User: An exposed strand offers backbone hydrogen bonds to a partner, but here it sits among both greasy and charged side chains. How does a binder satisfy that mixture? The target is a UbiC transcription regulator-associated domain-containing protein from Pseudonocardiaceae.

Target sequence: MYARLEESGRRVASFAEKVGSRMPTPEEASRLQLGQGVTVLTVARVAYAQDGTPLEVNDMVLPADRCELTYEWTAD

Starting 88-residue minibinder: ERRITETLPPGGEKKVVVIDGDDYIIVELYFDGNILIITVEIDLVEEGLLQKNTFFFMVDLNSREEVTVTVRWQGEPVIIRVIHEPLN

Folding the sequences together gives this model.
């Protein structure tokens, strides 16, 4: 699921993404039904317009015992 | 489909929270002079992870009496209509 910003004439020009890890908050542990001691991966992504204006922030919290992040690029 | 109507006085601010199952949508509105700042936060649990999306809109009300902002969530629109009316 994602929101569509480009329908309003606002175009994403760039992204910035930060990946981290930590212990979950009590709310996160409850909502994700995490066992004791299970850490989380955090992904924070900001989408920017061409003029640098932030358009969207996407924050994800993933259970580290069941999820991993995969990134693929084409080498030129 | 769910409709919620709120009134925001000039210079004021408001936060609207909508809950749909395990997900919720938070809409914050406030003025910065004649510019209306709209943030839309969609907080959900999807396939075993938490995802929060925050969208930012800035609307200059000097040139408009009505503005519609649409954010799509899982193919469904979340529609925010802003109608600028005098309050007495």

Reply: All structures and outcomes here come from computation, not experiment. The binder's fifth strand pairs with the target's strand, using L50, K52, T54 and F56 to bond with the backbone of target V61, D59, V57 and L55. Nearby, binder D43 forms a salt bridge with target R31.

User: In the first trial, how would binding shift with F55R? Binder F55, on the pairing strand, rests against target E56.

Reply: It would probably strengthen, making this the current lead. The arginine still rests on E56, and binder Q51 gains a hydrogen bond to target N58. Positive charge plausibly suits the acidic neighbor, though no salt bridge appears.

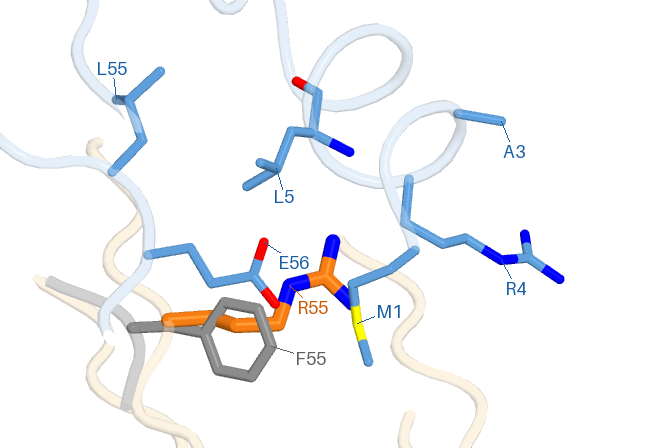
F55R near target L55 and E56, with the old side chain gray, the new one orange and target residues blue. Dashes in these pictures mark polar contacts in a single prediction; the discussion ignores those that don't recur across predictions.

User: Binder N53, on the same strand, hydrogen-bonds to target E56 and N58. Should N53Y be considered a gain-of-binding variant?

Reply: No, it is predicted to lose heavily, with no reliable placement on the target. A bulky ring probably cannot reproduce the small amide's bonds.

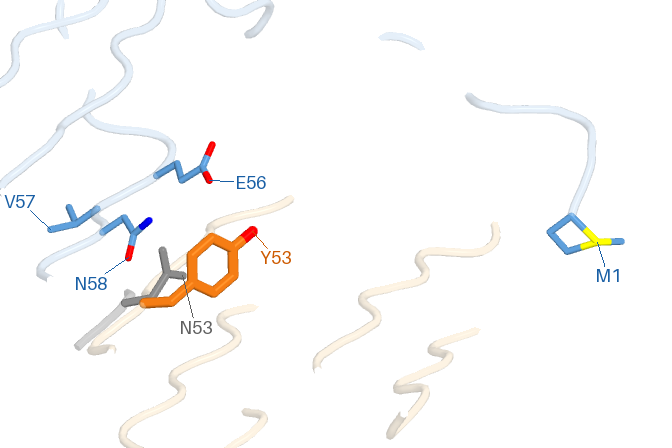
N53Y beside target E56, V57 and N58.

User: Does D23A+L50K+N53E improve affinity? Binder D23 forms a salt bridge with target R31, L50 nestles against target R31, L32 and V61, and N53 bonds as before.

Reply: No, predicted affinity drops sharply, and no dependable complex emerges. Removing a salt bridge, putting charge in a greasy patch and placing acid beside acid could each contribute.

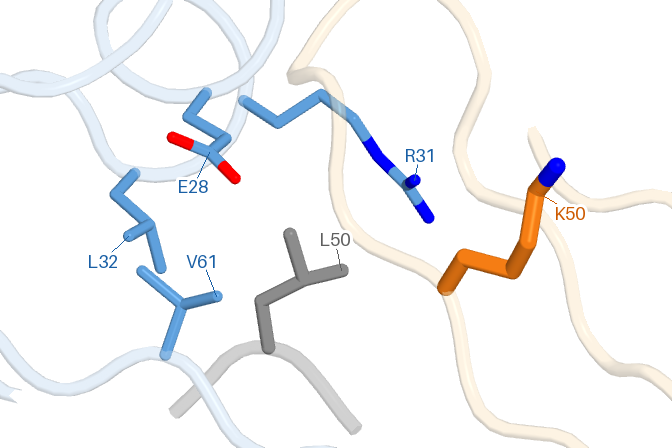
L50K overlaid on the earlier pose, with target E28, R31, L32 and V61.

User: Would D43Q+V45E+R55L help or hurt? Binder D43 pairs with target R31, loop residue V45 touches target R31 and L32, and R55 lies against target E56.

Reply: Hurt, badly, as the prediction finds no convincing pose. Lost charge pairing or lost nonpolar packing may be responsible, but the mutations cannot be separated.

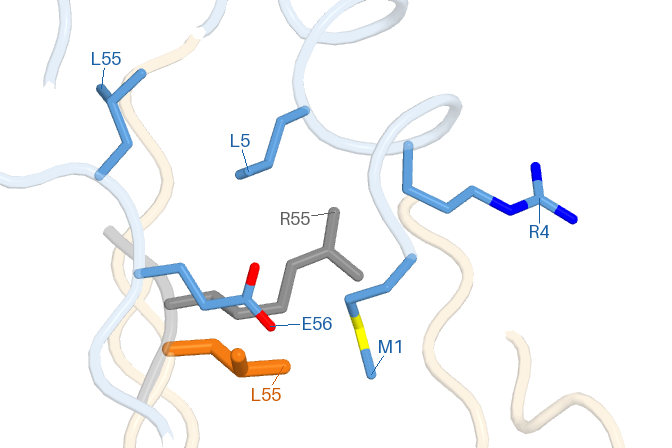
R55L overlaid on the earlier pose, near target L55 and E56.

User: Will N53E alone, replacing the amide that bonds to target E56 and N58, let the binder engage more strongly?

Reply: No, less strongly in the model. The glutamate loses those bonds and sits close to the like charge of target E56, while binder Q51 releases target N58. Together with the tyrosine result, this suggests the position needs something small, polar and neutral.

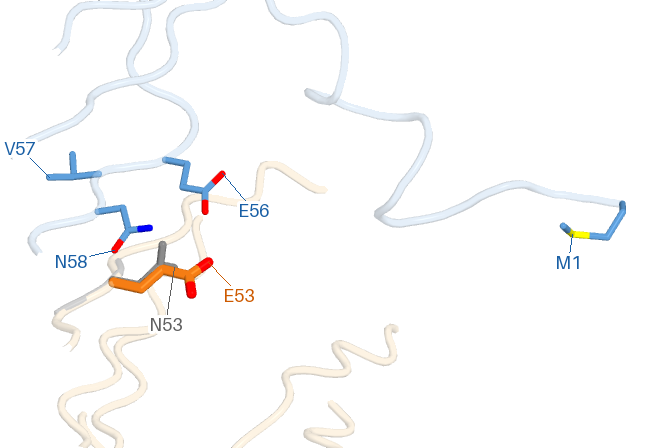
N53E beside target E56, V57 and N58.

User: Is M58D+T68V expected to keep, gain or lose binding? Binder M58, on the pairing strand, grazes target R10, and T68, on the next strand, grazes target R4.

Reply: It is likely to gain, and becomes the current lead. Binder D58 forms a salt bridge with R10, and V68 packs against R4. Both look useful, though neither is tested alone.

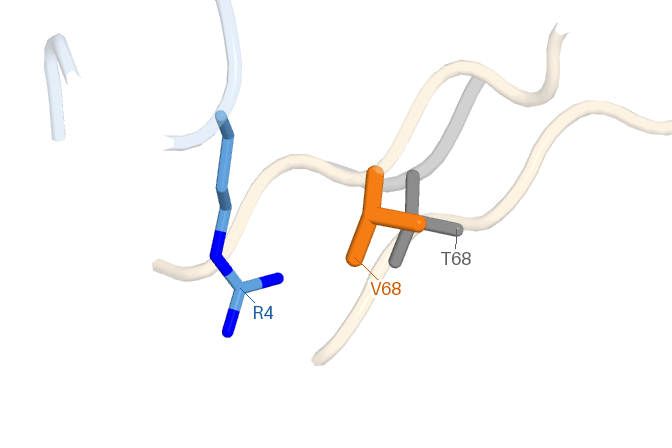
T68V beside target R4.

User: How would binding shift with Q51G? Binder Q51 hydrogen-bonds to target N58 and lies against target M60.

Reply: It would likely weaken greatly. Glycine only brushes target D59 and M60, the binder shifts, and several contacts with target R31 disappear. Losing the side chain probably removes an anchor and loosens the strand.

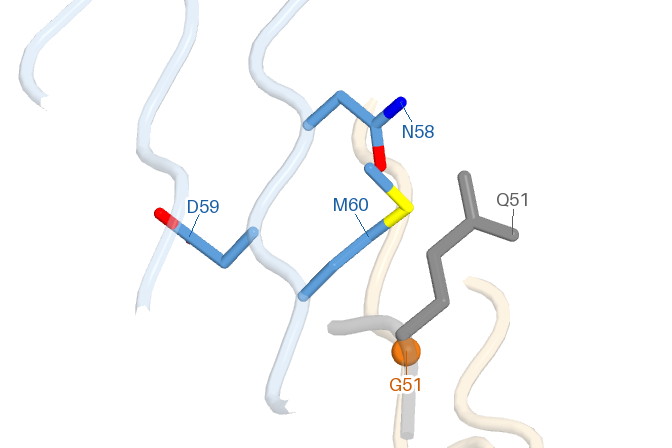
Q51G beside target N58, D59 and M60.

User: Is T7I+V40A a gain-of-binding variant? Neither binder residue, in the first and fourth strands respectively, touches the target steadily.

Reply: No, it is predicted to lose binding. A40 just reaches target L5, and the binder moves, its D22 and D23 releasing target R31. Altered packing within the binder is a possible cause.

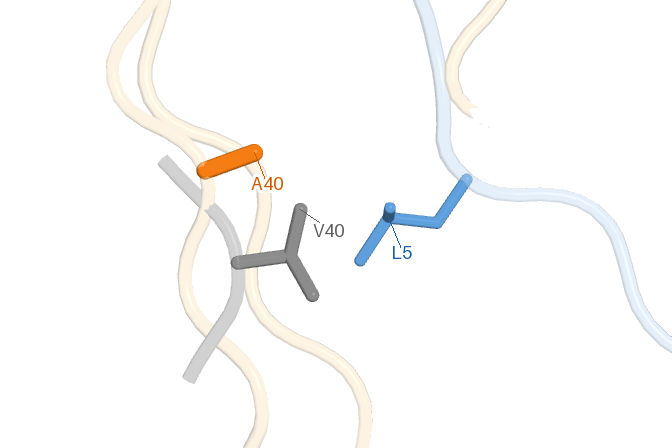
V40A near target L5, with the old binder overlaid on the new pose.

User: Does D43E+E65D improve affinity? Binder D43 has a salt bridge and a backbone hydrogen bond with target R31, while E65, in the sixth strand, skims target S8.

Reply: No, predicted affinity is steady, so the current lead stays. Binder E43 keeps the salt bridge but loses the backbone bond and approaches acidic target E27. D65 makes no steady contact. New contacts with target A3 and R4 may offset the losses.

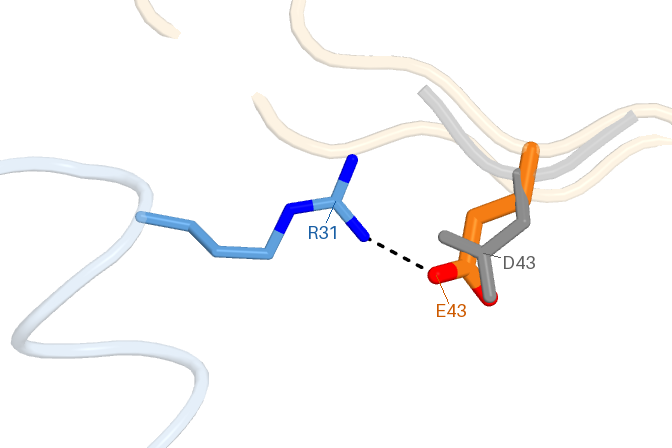
D43E beside target R31.

User: Would T7I+N34D+T39I help or hurt? These binder positions, in the first strand, a loop and the fourth strand, have no steady target contact.

Reply: Help, by a large predicted margin, and this becomes the current lead. The new side chains make no steady contact either, but the binder resettles. Its D22 and D23 leave target R31, D22 bonds to target Q33, and V45 packs on Q33 and makes a backbone hydrogen bond with target R66. The effect seems indirect, and no single mutation earns the credit.

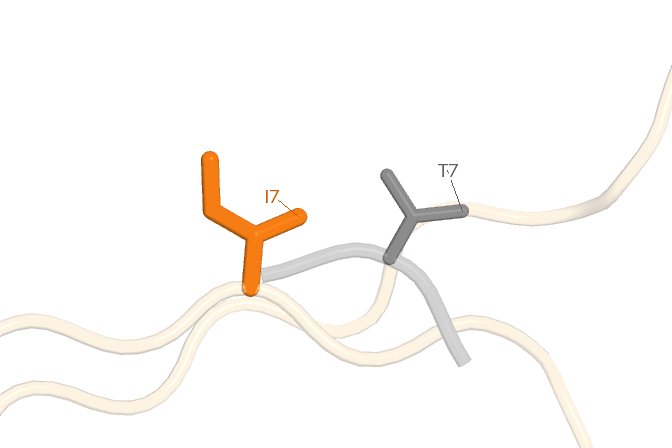
T7I with the old binder overlaid on the new pose, and no target residue close enough to draw.

User: Will L50V+F56M+T70K let the binder engage more strongly? Binder L50 contacts target E28, R31, L32 and V61, F56 lies on target L55, and T70 has no steady partner.

Reply: No, far less strongly by prediction, with no trustworthy pose. Changing nonpolar side chains at both ends of the paired stretch may undermine it, though the lysine could also matter.

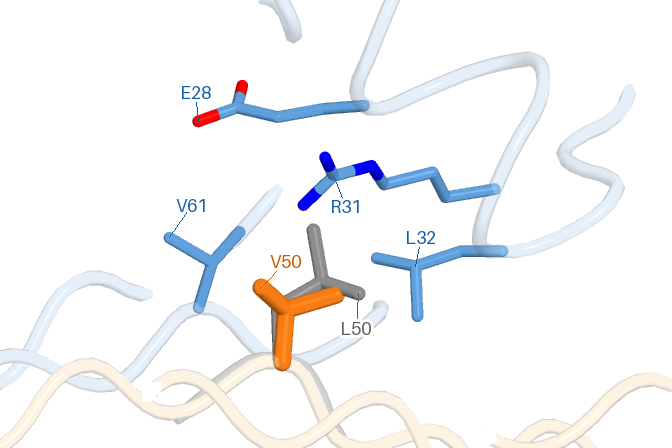
L50V among target E28, R31, L32 and V61.

User: Is L49V+V68F expected to keep, gain or lose binding? Binder L49 covers target M60 and L62, and V68 now touches target E6.

Reply: It is likely to lose a great deal. V49 keeps the same partners, while F68 lies on target R4. The binder slides back toward target R31, giving up its bonds to target Q33 and R66. Either size change might disturb the fit.

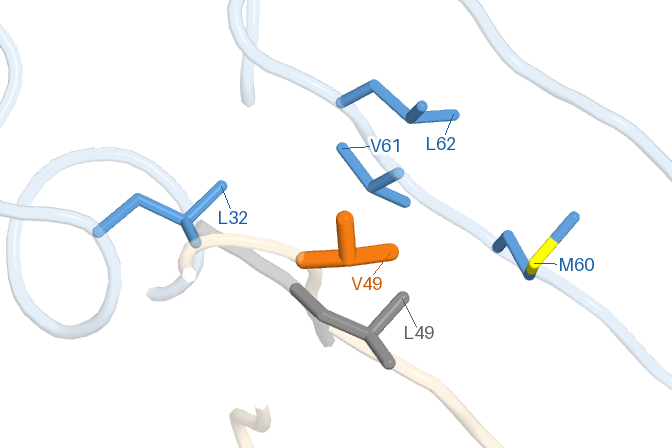
L49V near target L32, M60, V61 and L62.

User: How would binding shift with E47K? Binder E47 is a loop residue lightly touching target R66 and C67.

Reply: It would likely weaken severely. The lysine finds no steady contact, and binder D22, V45 and E46 lose their bonds to target Q33 and R66. Repulsion from R66 plausibly displaces the loop.

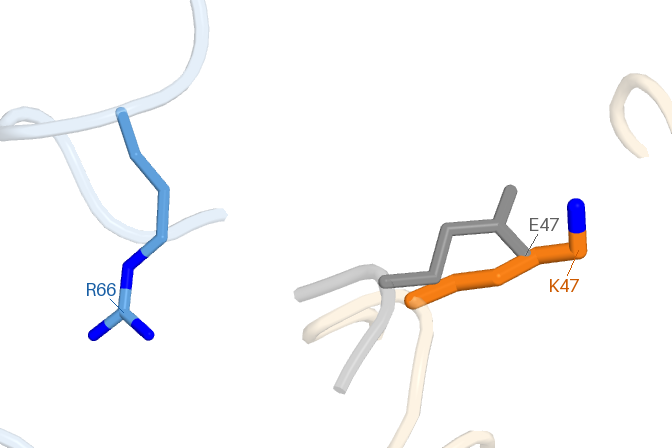
E47K near target R66.

User: Is R55F, restoring the original residue against target E56, a gain-of-binding variant?

Reply: No, the computed loss is large. The ring still touches E56, but the binder shifts and its bonds to target Q33 and R66 disappear. This again suggests that positive charge suits the position.

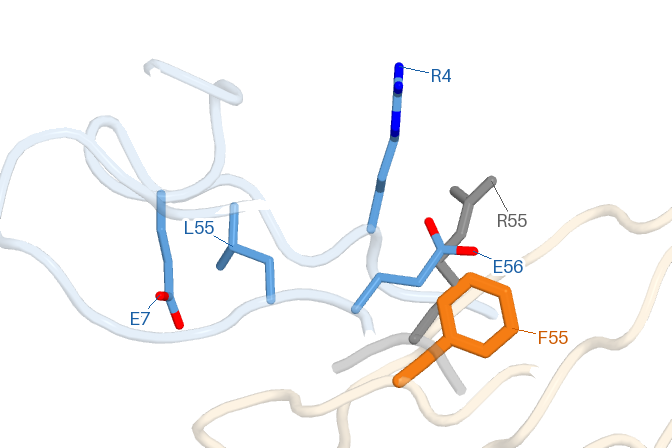
R55F near target R4, E7, L55 and E56.

User: Does V67L improve affinity? Binder V67, in the sixth strand, only grazes target S8.

Reply: No, predicted affinity falls steeply. Leucine has no steady target contact, and the bonds to target Q33 and R66 are lost. The local contacts do not explain so large an effect.

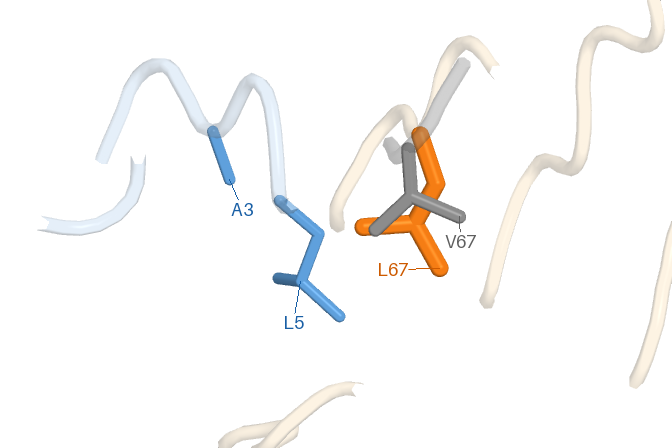
V67L near target A3 and L5, with the old binder overlaid on the new pose.

User: Would R55V+D58N+I79Y help or hurt? Binder R55 rests on target E56, D58 pairs with target R10, and I79, in the seventh strand, has no steady contact.

Reply: Hurt, substantially, in the prediction. V55 still touches E56, but the salt bridge to R10 is gone and Y79 finds no partner. The pose shifts, breaking the bonds to target Q33 and R66. Removing two complementary charges is a plausible cause, though the tyrosine may contribute.

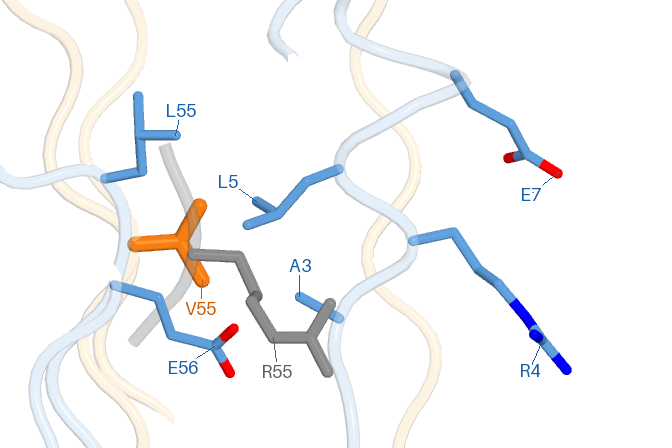
R55V near target R4, E7, L55 and E56.

User: Will V67K, at the binder position grazing target S8, give stronger engagement?

Reply: No, it is predicted to be much weaker. Lysine makes no steady contact, and the binder trades its hold on target Q33 and R66 for target R31. Since leucine also fares poorly, valine's compact, branched shape may support the binder's own sheet.

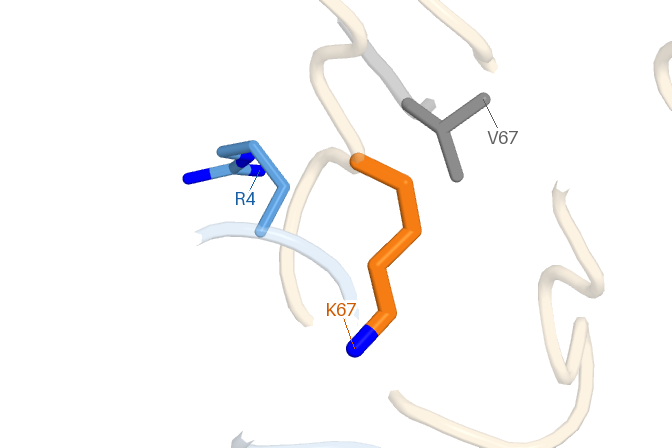
V67K near target R4, with the old binder overlaid on the new pose.

User: Which design comes out best overall?

Reply: The one carrying T7I+N34D+T39I+F55R+M58D+T68V. It is predicted to bind far better than the start, with a confidently modelled interface.

Final sequence: ERRITEILPPGGEKKVVVIDGDDYIIVELYFDGDILIIIVEIDLVEEGLLQKNTRFFDVDLNSREEVVVTVRWQGEPVIIRVIHEPLN

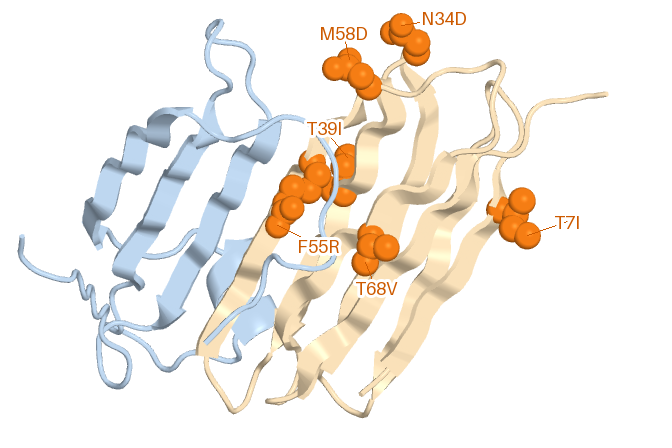
The final complex, with the target pale blue, the binder pale orange and side chains that differ from the start as orange spheres.

User: So what does this target want from a binder?

Reply: The predictions favor a strand paired with target L55 through V61. Along it, they favor nonpolar binder residues L49, L50 and F56, neutral amides Q51 and N53 bonding to target N58, and positive R55 beside target E56. At the flanks, they favor acids at binder 43 and 58, facing target R31 and R10, and a pose that lets binder D22 reach target Q33 and the loop at 45 to 47 reach target R66. The best design also has valines at 67 and 68 and the grouped changes at 7, 34 and 39, although much of that evidence comes from combined mutations.

The predictions argue against glycine at binder 51, bulk or negative charge at 53, phenylalanine at 55, positive charge at 47 and longer side chains at 67.